# Fitting a nanobody to a response regulator domain

The chemical problem at this site is to cover a greasy patch without stranding the polar groups around it. The target, a response regulatory domain-containing protein from an Acidobacteriota bacterium, presents valine, isoleucine and leucine side chains on its helices, with glutamates, histidines and tyrosines close by. The binder is a 113-residue nanobody. Every structure and outcome here is a computed prediction, and none has been tested experimentally.

Target sequence: MPRVLIVDDQKFVRDALRDLLAAKEPYWELSEAANGHEAVDLVRRTTPEVVVLDIVMDGMGGVAAAYEIQAIAPETKIVFISTHYTVGEASIITHLVGTGAFVQKADTARLLIPTIKRLLEEAGQPA

Starting nanobody: EVQLVESGGGVVQPGGSLRLSCVASRINFRYALMAWYRQTPGNQRDWLATINLNDKTKYADSVKGRFTVSRDNAKNTVYLQMNSLRPEDTALYYCRDLSTNYWGQGTLVTVSS

Numbering is sequential along each chain, with no antibody scheme applied. At the outset, the binder's CDR1 lies against target residues V63, A64, Y67, E68 and I93, its CDR2 against Y67, I92, H95 and L96, and its CDR3 against V63, Y85, E89 and I93. From the framework, W47 meets the target's I92 and Y37 hydrogen-bonds to its E89.

Edits are always in the binder. Each mutant is built on and compared with the reference, the best design so far.

## L98F

When L98F is modeled in CDR3, the complex is about as stable as before. Leucine rests on the target's I93 and makes a backbone hydrogen bond to Y85. Phenylalanine keeps both and also covers Y85 and I92. Elsewhere, binder N101 gains contact with target H84, while binder S99 leaves V63. The ring fits without a clear net gain, and the reference stays.

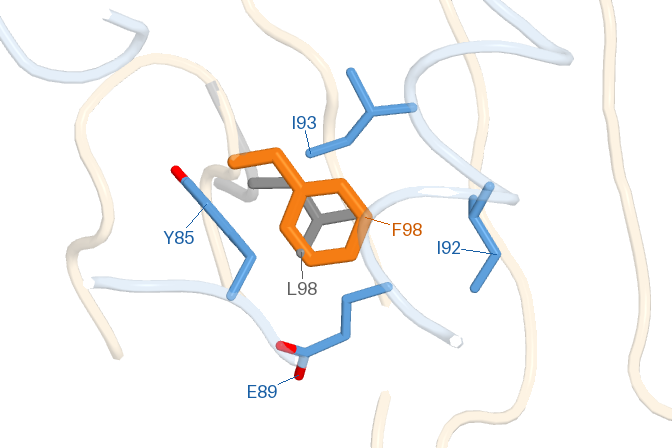
L98F beside target Y85, E89, I92 and I93, with the old side chain in gray, the new one in orange and target residues in blue. In every panel, a dashed line is a polar contact in that particular model; a bond that most other predictions lack is treated as absent in the text.

## L33R and I51V

Carrying L33R in CDR1 and I51V in CDR2, the binder is predicted to interact far more weakly, with no reliable docking. L33 normally sits on the target's V63 and I93, whereas I51 only grazes L96. Burying a charge on that nonpolar surface is the likelier problem, though the edits are not separated.

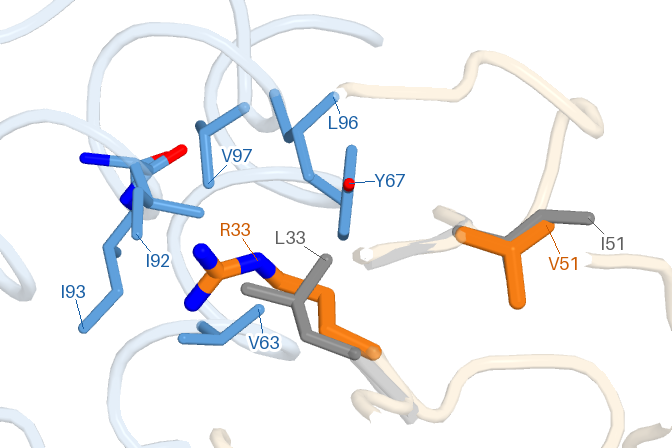
L33R and I51V laid onto the reference pose, near target V63, I93 and L96.

## I51T and L53F

For I51T with L53F, both in CDR2, the takeaway is that predicted binding improves. Threonine skims the target's L96 just as isoleucine does, and F53 finds no steady partner where leucine lay against Y67. The contacts do not explain the gain, and neither edit can claim it alone. This mutant becomes the reference.

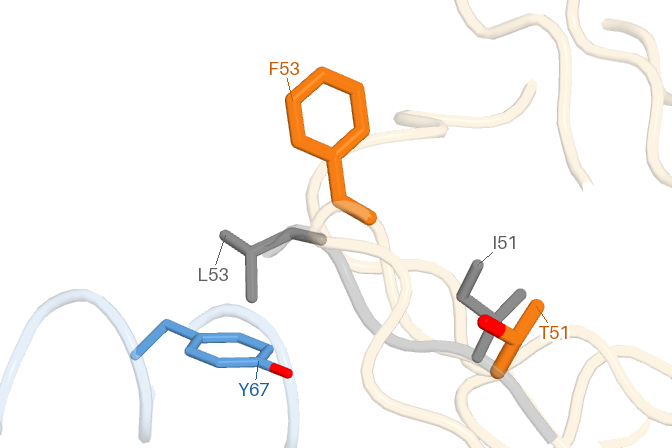
I51T and L53F with target Y67.

## T50M and S99M

With T50M in CDR2 and S99M in CDR3, the binder is expected to be far inferior, and the model cannot place it with confidence. T50 fits against the target's I92 and L96, and S99 against V63. Methionine suits such neighbors chemically, so I suspect there is too little room at one or both positions.

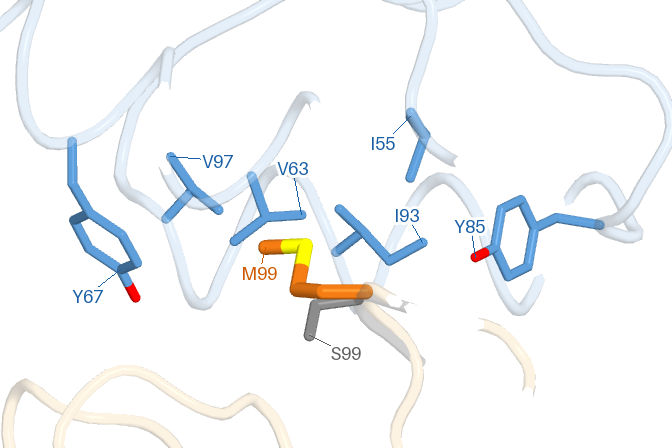
S99M laid onto the reference pose, near target I55, V63 and Y85.

## L33M and N101D

The bottom line on L33M with N101D, in CDR3, is poorer predicted binding. Methionine retains leucine's contacts with target V63 and I93 and reaches L96. Aspartate packs against and hydrogen-bonds to H84, which asparagine only brushes. These additions do not explain the loss, although ordering a flexible chain or stripping water from a carboxylate could cost more than they return.

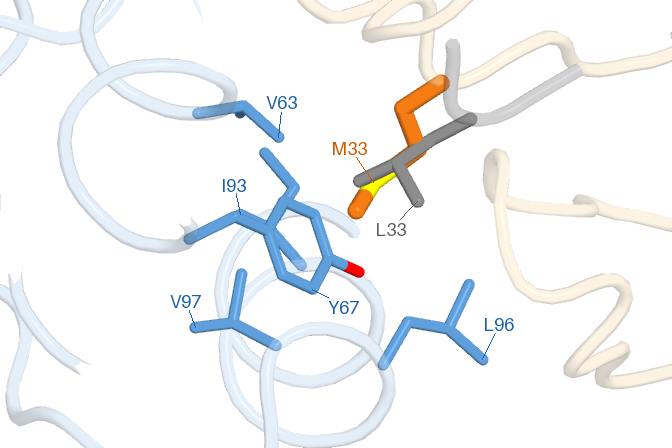
L33M among target V63, I93 and L96.

## L33I and R96N

When L33I is modeled with R96N in CDR3, the complex is greatly destabilized and has no dependable arrangement. Binder R96 lies on the target's Y85 and forms a salt bridge with E89, which short, neutral asparagine cannot reproduce. Isoleucine's branching may also fit V63 and I93 less well than leucine's.

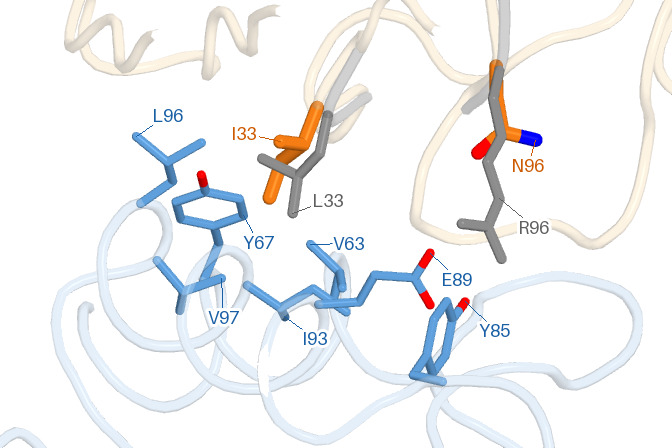
L33I and R96N laid onto the reference pose, near target V63, Y85, E89 and I93.

## Y31Q and R96K

Carrying Y31Q in CDR1 and R96K, the binder forms a much weaker predicted interaction, with no trustworthy pose. Y31 spreads over the target's A64, Y67 and E68 and hydrogen-bonds to E68, and glutamine lacks that broad ring. Lysine preserves the charge at 96 but not arginine's flat guanidinium. Either loss could be responsible.

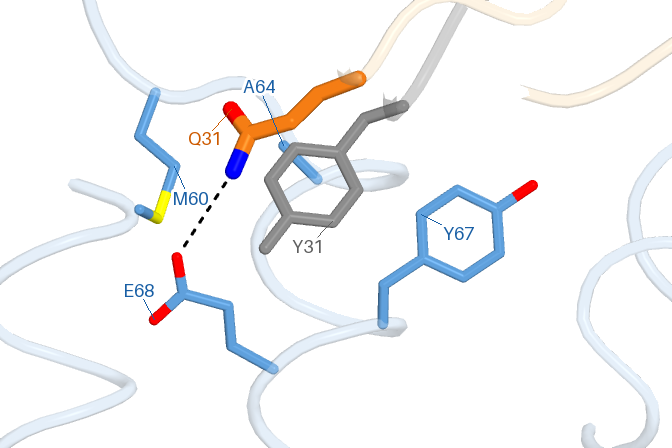
Y31Q with target A64, Y67 and E68.

## L33M and T51I

L33M with the reversion T51I makes predicted binding deteriorate sharply. M33 again adds target L96 to V63 and I93, while I51 lacks even threonine's glancing contact with L96. The surroundings shift: binder Y31 gains M60 but loses Y67 and its hydrogen bond to E68, and binder K56 leaves H95. New contacts from binder F53 to A64 and K58 to L96 apparently do not compensate.

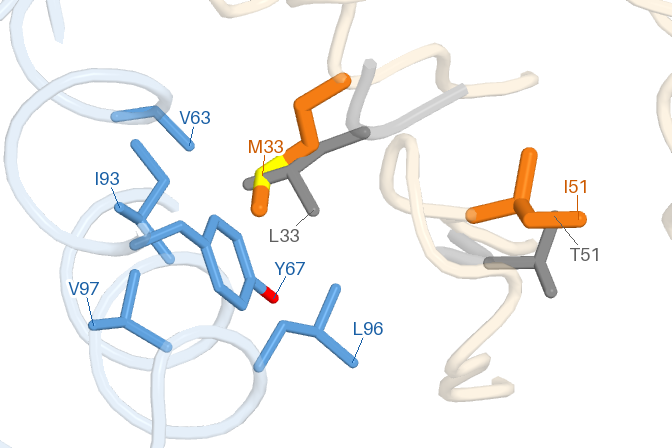
L33M and T51I near target V63, Y67, I93 and L96.

## R96Q and N101S

With R96Q and N101S installed, the binder should prove far inferior, and its position on the target is uncertain. N101 has only a light touch on target V56, H84 and Y85. Removing the charge that pairs with E89 therefore seems the more probable cause.

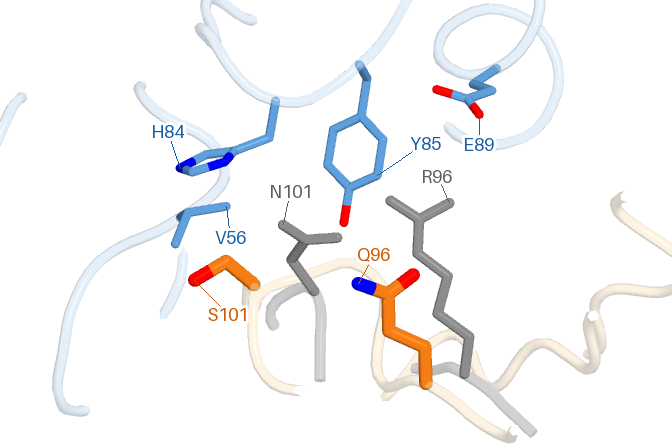
R96Q and N101S with target V56, H84, Y85 and E89.

## T57I and S99R

T57I in CDR2 with S99R gives much poorer predicted binding and no convincing complex. T57 is at the margin of the target's L96, but S99 sits directly on V63. A long, charged arginine looks ill suited to that spot, though this pair alone cannot establish it.

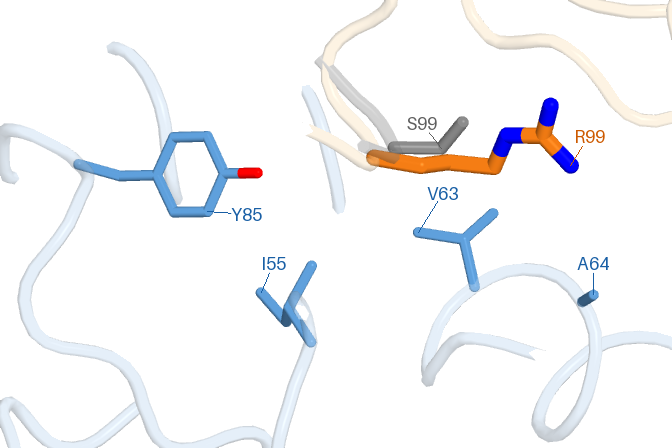
S99R laid onto the reference pose, near target I55, V63, A64 and Y85.

## N52Y and K58A

When N52Y and K58A are modeled in CDR2, the complex is severely destabilized, leaving the docking unresolved. N52 hydrogen-bonds to the backbone of target L96, and K58 lies along H95. Tyrosine is probably too long to make the same bond, and alanine too short to cover the histidine.

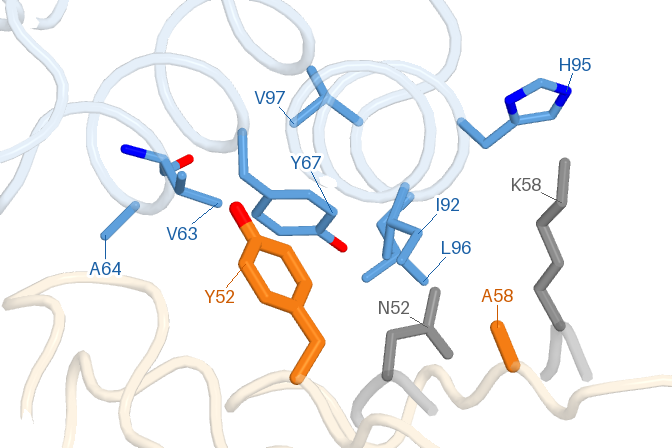
N52Y and K58A near target Y67, H95 and L96.

## K58L and L98F

Carrying K58L and L98F, the binder forms a stronger predicted interaction than the reference. Where lysine meets only target H95, leucine also covers I92 and L96. F98 keeps the backbone bond to Y85 and extends from I93 across Y85, E89 and I92. Binder K56 gives up a hydrogen bond to the H95 backbone.

Since L98F alone made no clear difference in the starting design, I suspect the nonpolar packing of L58 matters, perhaps in concert with the ring. Both edits enter the reference.

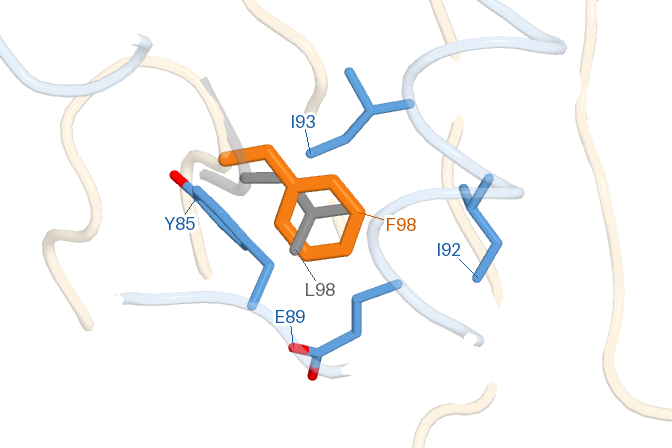
L98F against target Y85, E89, I92 and I93.

## T57I

The takeaway for T57I alone is that predicted binding improves. Both side chains merely graze the target's L96, so direct contact offers no explanation, and an effect on CDR2 conformation is only a guess. The result does point to S99R as the trouble in the earlier pair. I57 is carried forward.

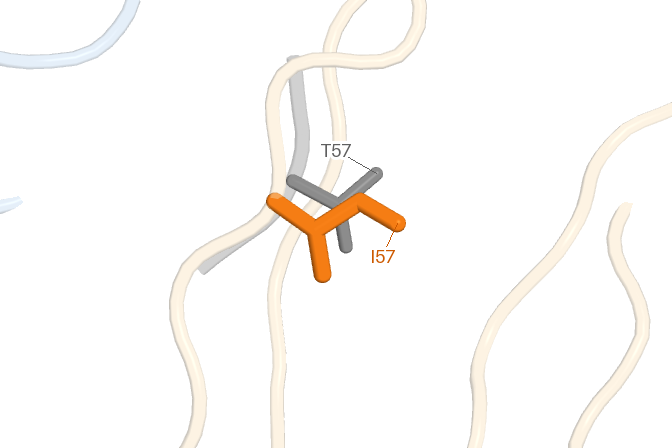
T57I, with no target residue close enough to be drawn.

## K56Q

With K56Q installed in CDR2, the binder is expected to be roughly equivalent. Lysine lies against target H95 and L96, while glutamine hardly reaches L96. That packing and the positive charge appear dispensable, but the reference keeps K56.

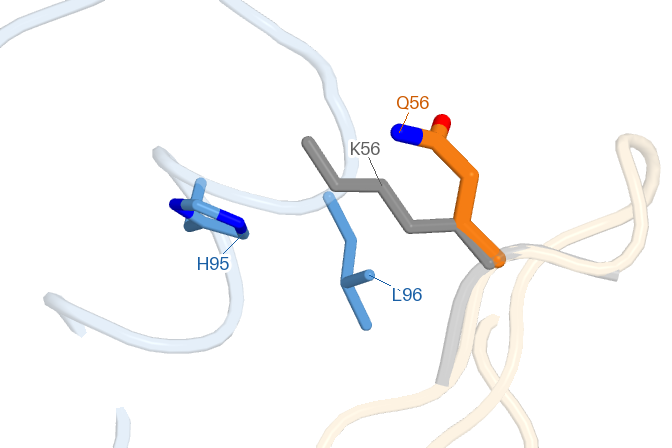
K56Q with target H95 and L96.

## I57T and F98L

The bottom line on the reversions I57T and F98L is poorer predicted binding. Position 57 remains at the fringe of target L96. Leucine 98 keeps I93 and the backbone bond but gives up the ring's packing on Y85, E89 and I92, and binder R96 loses Y85. Undoing T57I could itself account for the drop, so the ring's share remains unclear.

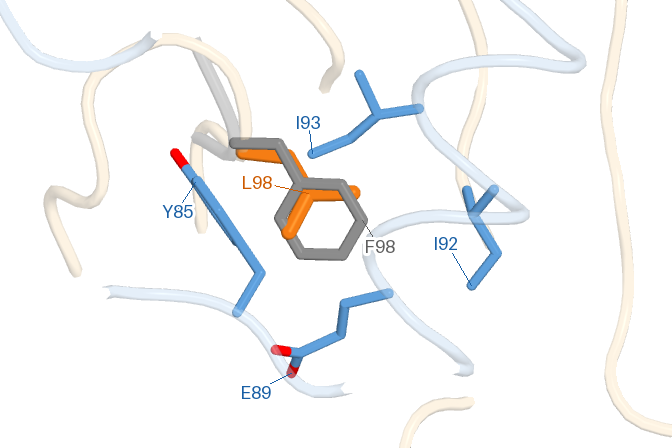
F98L with target Y85, E89, I92 and I93.

## Y31R and L33M

When Y31R and L33M are modeled together, the complex is greatly destabilized. Arginine forms a salt bridge with target E68 but abandons tyrosine's packing on A64 and Y67. M33 holds I93 and gains L96 while losing V63. Binder K56 and S99 also lose their packing, although N52 finds a hydrogen bond to Y67. The new polar links seem a poor trade for the nonpolar coverage.

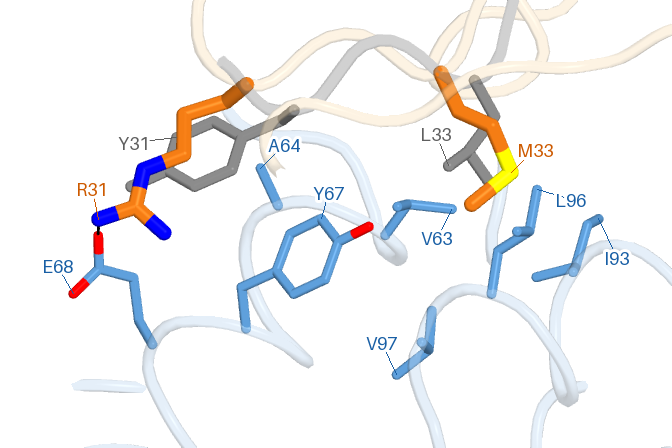
Y31R and L33M near target V63, A64, Y67, E68, I93 and L96.

## R96N

Carrying R96N alone, the binder interacts far more weakly in the prediction. In this reference, arginine pairs with target E89, lies on Y85 and hydrogen-bonds to the H84 backbone. Asparagine keeps only a trace of the Y85 contact, and binder N101 loses its packing and hydrogen bond with H84. Arginine seems to organize this whole corner, consistent with the losses in every other mutant that replaces it.

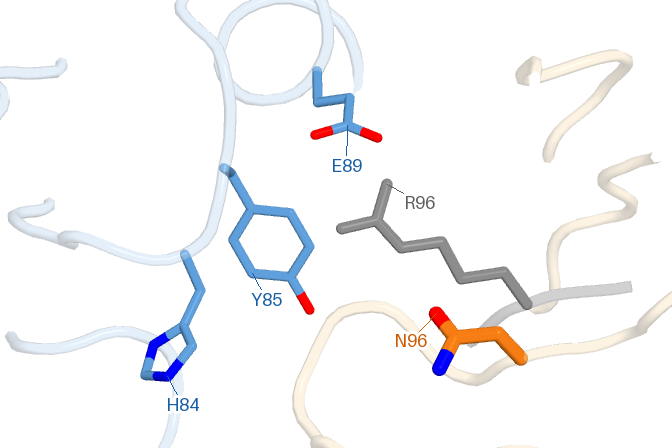
R96N with target H84, Y85 and E89.

## I57V

For I57V, predicted binding holds steady. Isoleucine's faint contact with target L96 disappears at no clear cost, suggesting that a branched nonpolar residue serves here for some indirect reason. The reference keeps I57.

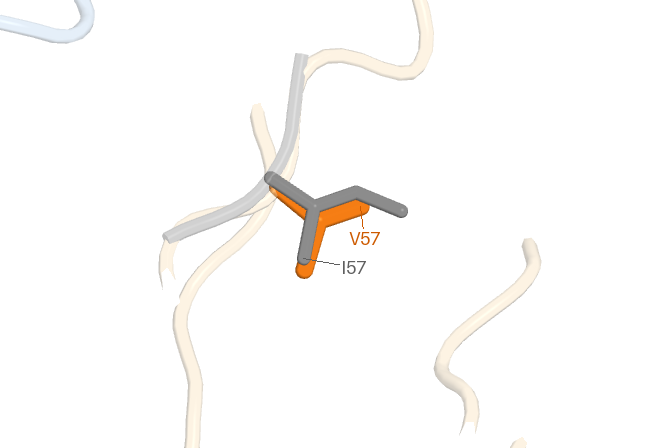
I57V, with no target residue near enough to be drawn.

## The overall best design

The best design carries I51T, L53F, T57I, K58L and L98F. It is predicted to bind far better than the starting nanobody, with a confidently modeled interface.

Its sequence: EVQLVESGGGVVQPGGSLRLSCVASRINFRYALMAWYRQTPGNQRDWLATTNFNDKILYADSVKGRFTVSRDNAKNTVYLQMNSLRPEDTALYYCRDFSTNYWGQGTLVTVSS

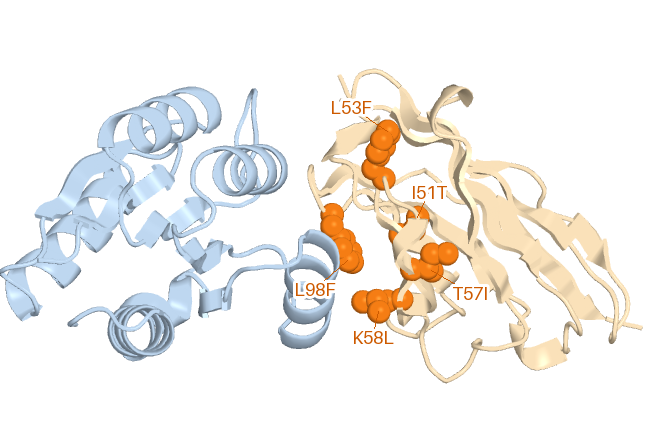
The whole final complex, with the target pale blue, the binder pale orange and side chains that differ from the start as orange spheres.

## What this target wants

The predictions most clearly favor arginine at binder position 96, where it spans target H84, Y85 and E89. Around the target's I92, I93 and L96, they favor fitted nonpolar coverage from binder L33, W47, L58 and F98, though the ring has no demonstrated benefit alone. Binder Y31 supplies both packing and a hydrogen bond near E68, while Y37 and N52 bond to E89 and the L96 backbone.

In CDR2, position 57 does best with isoleucine or valine, T51 and F53 help as a pair, and position 56 tolerates glutamine.

The predictions argue against replacing R96, exchanging the Y31 ring for a flexible polar chain, putting charge or methionine at 33, and adding bulk at 50, 52 or 99. Apart from R96, these warnings rest on paired edits and are less certain. Extra contacts alone are a poor guide at this site, especially when they displace existing packing.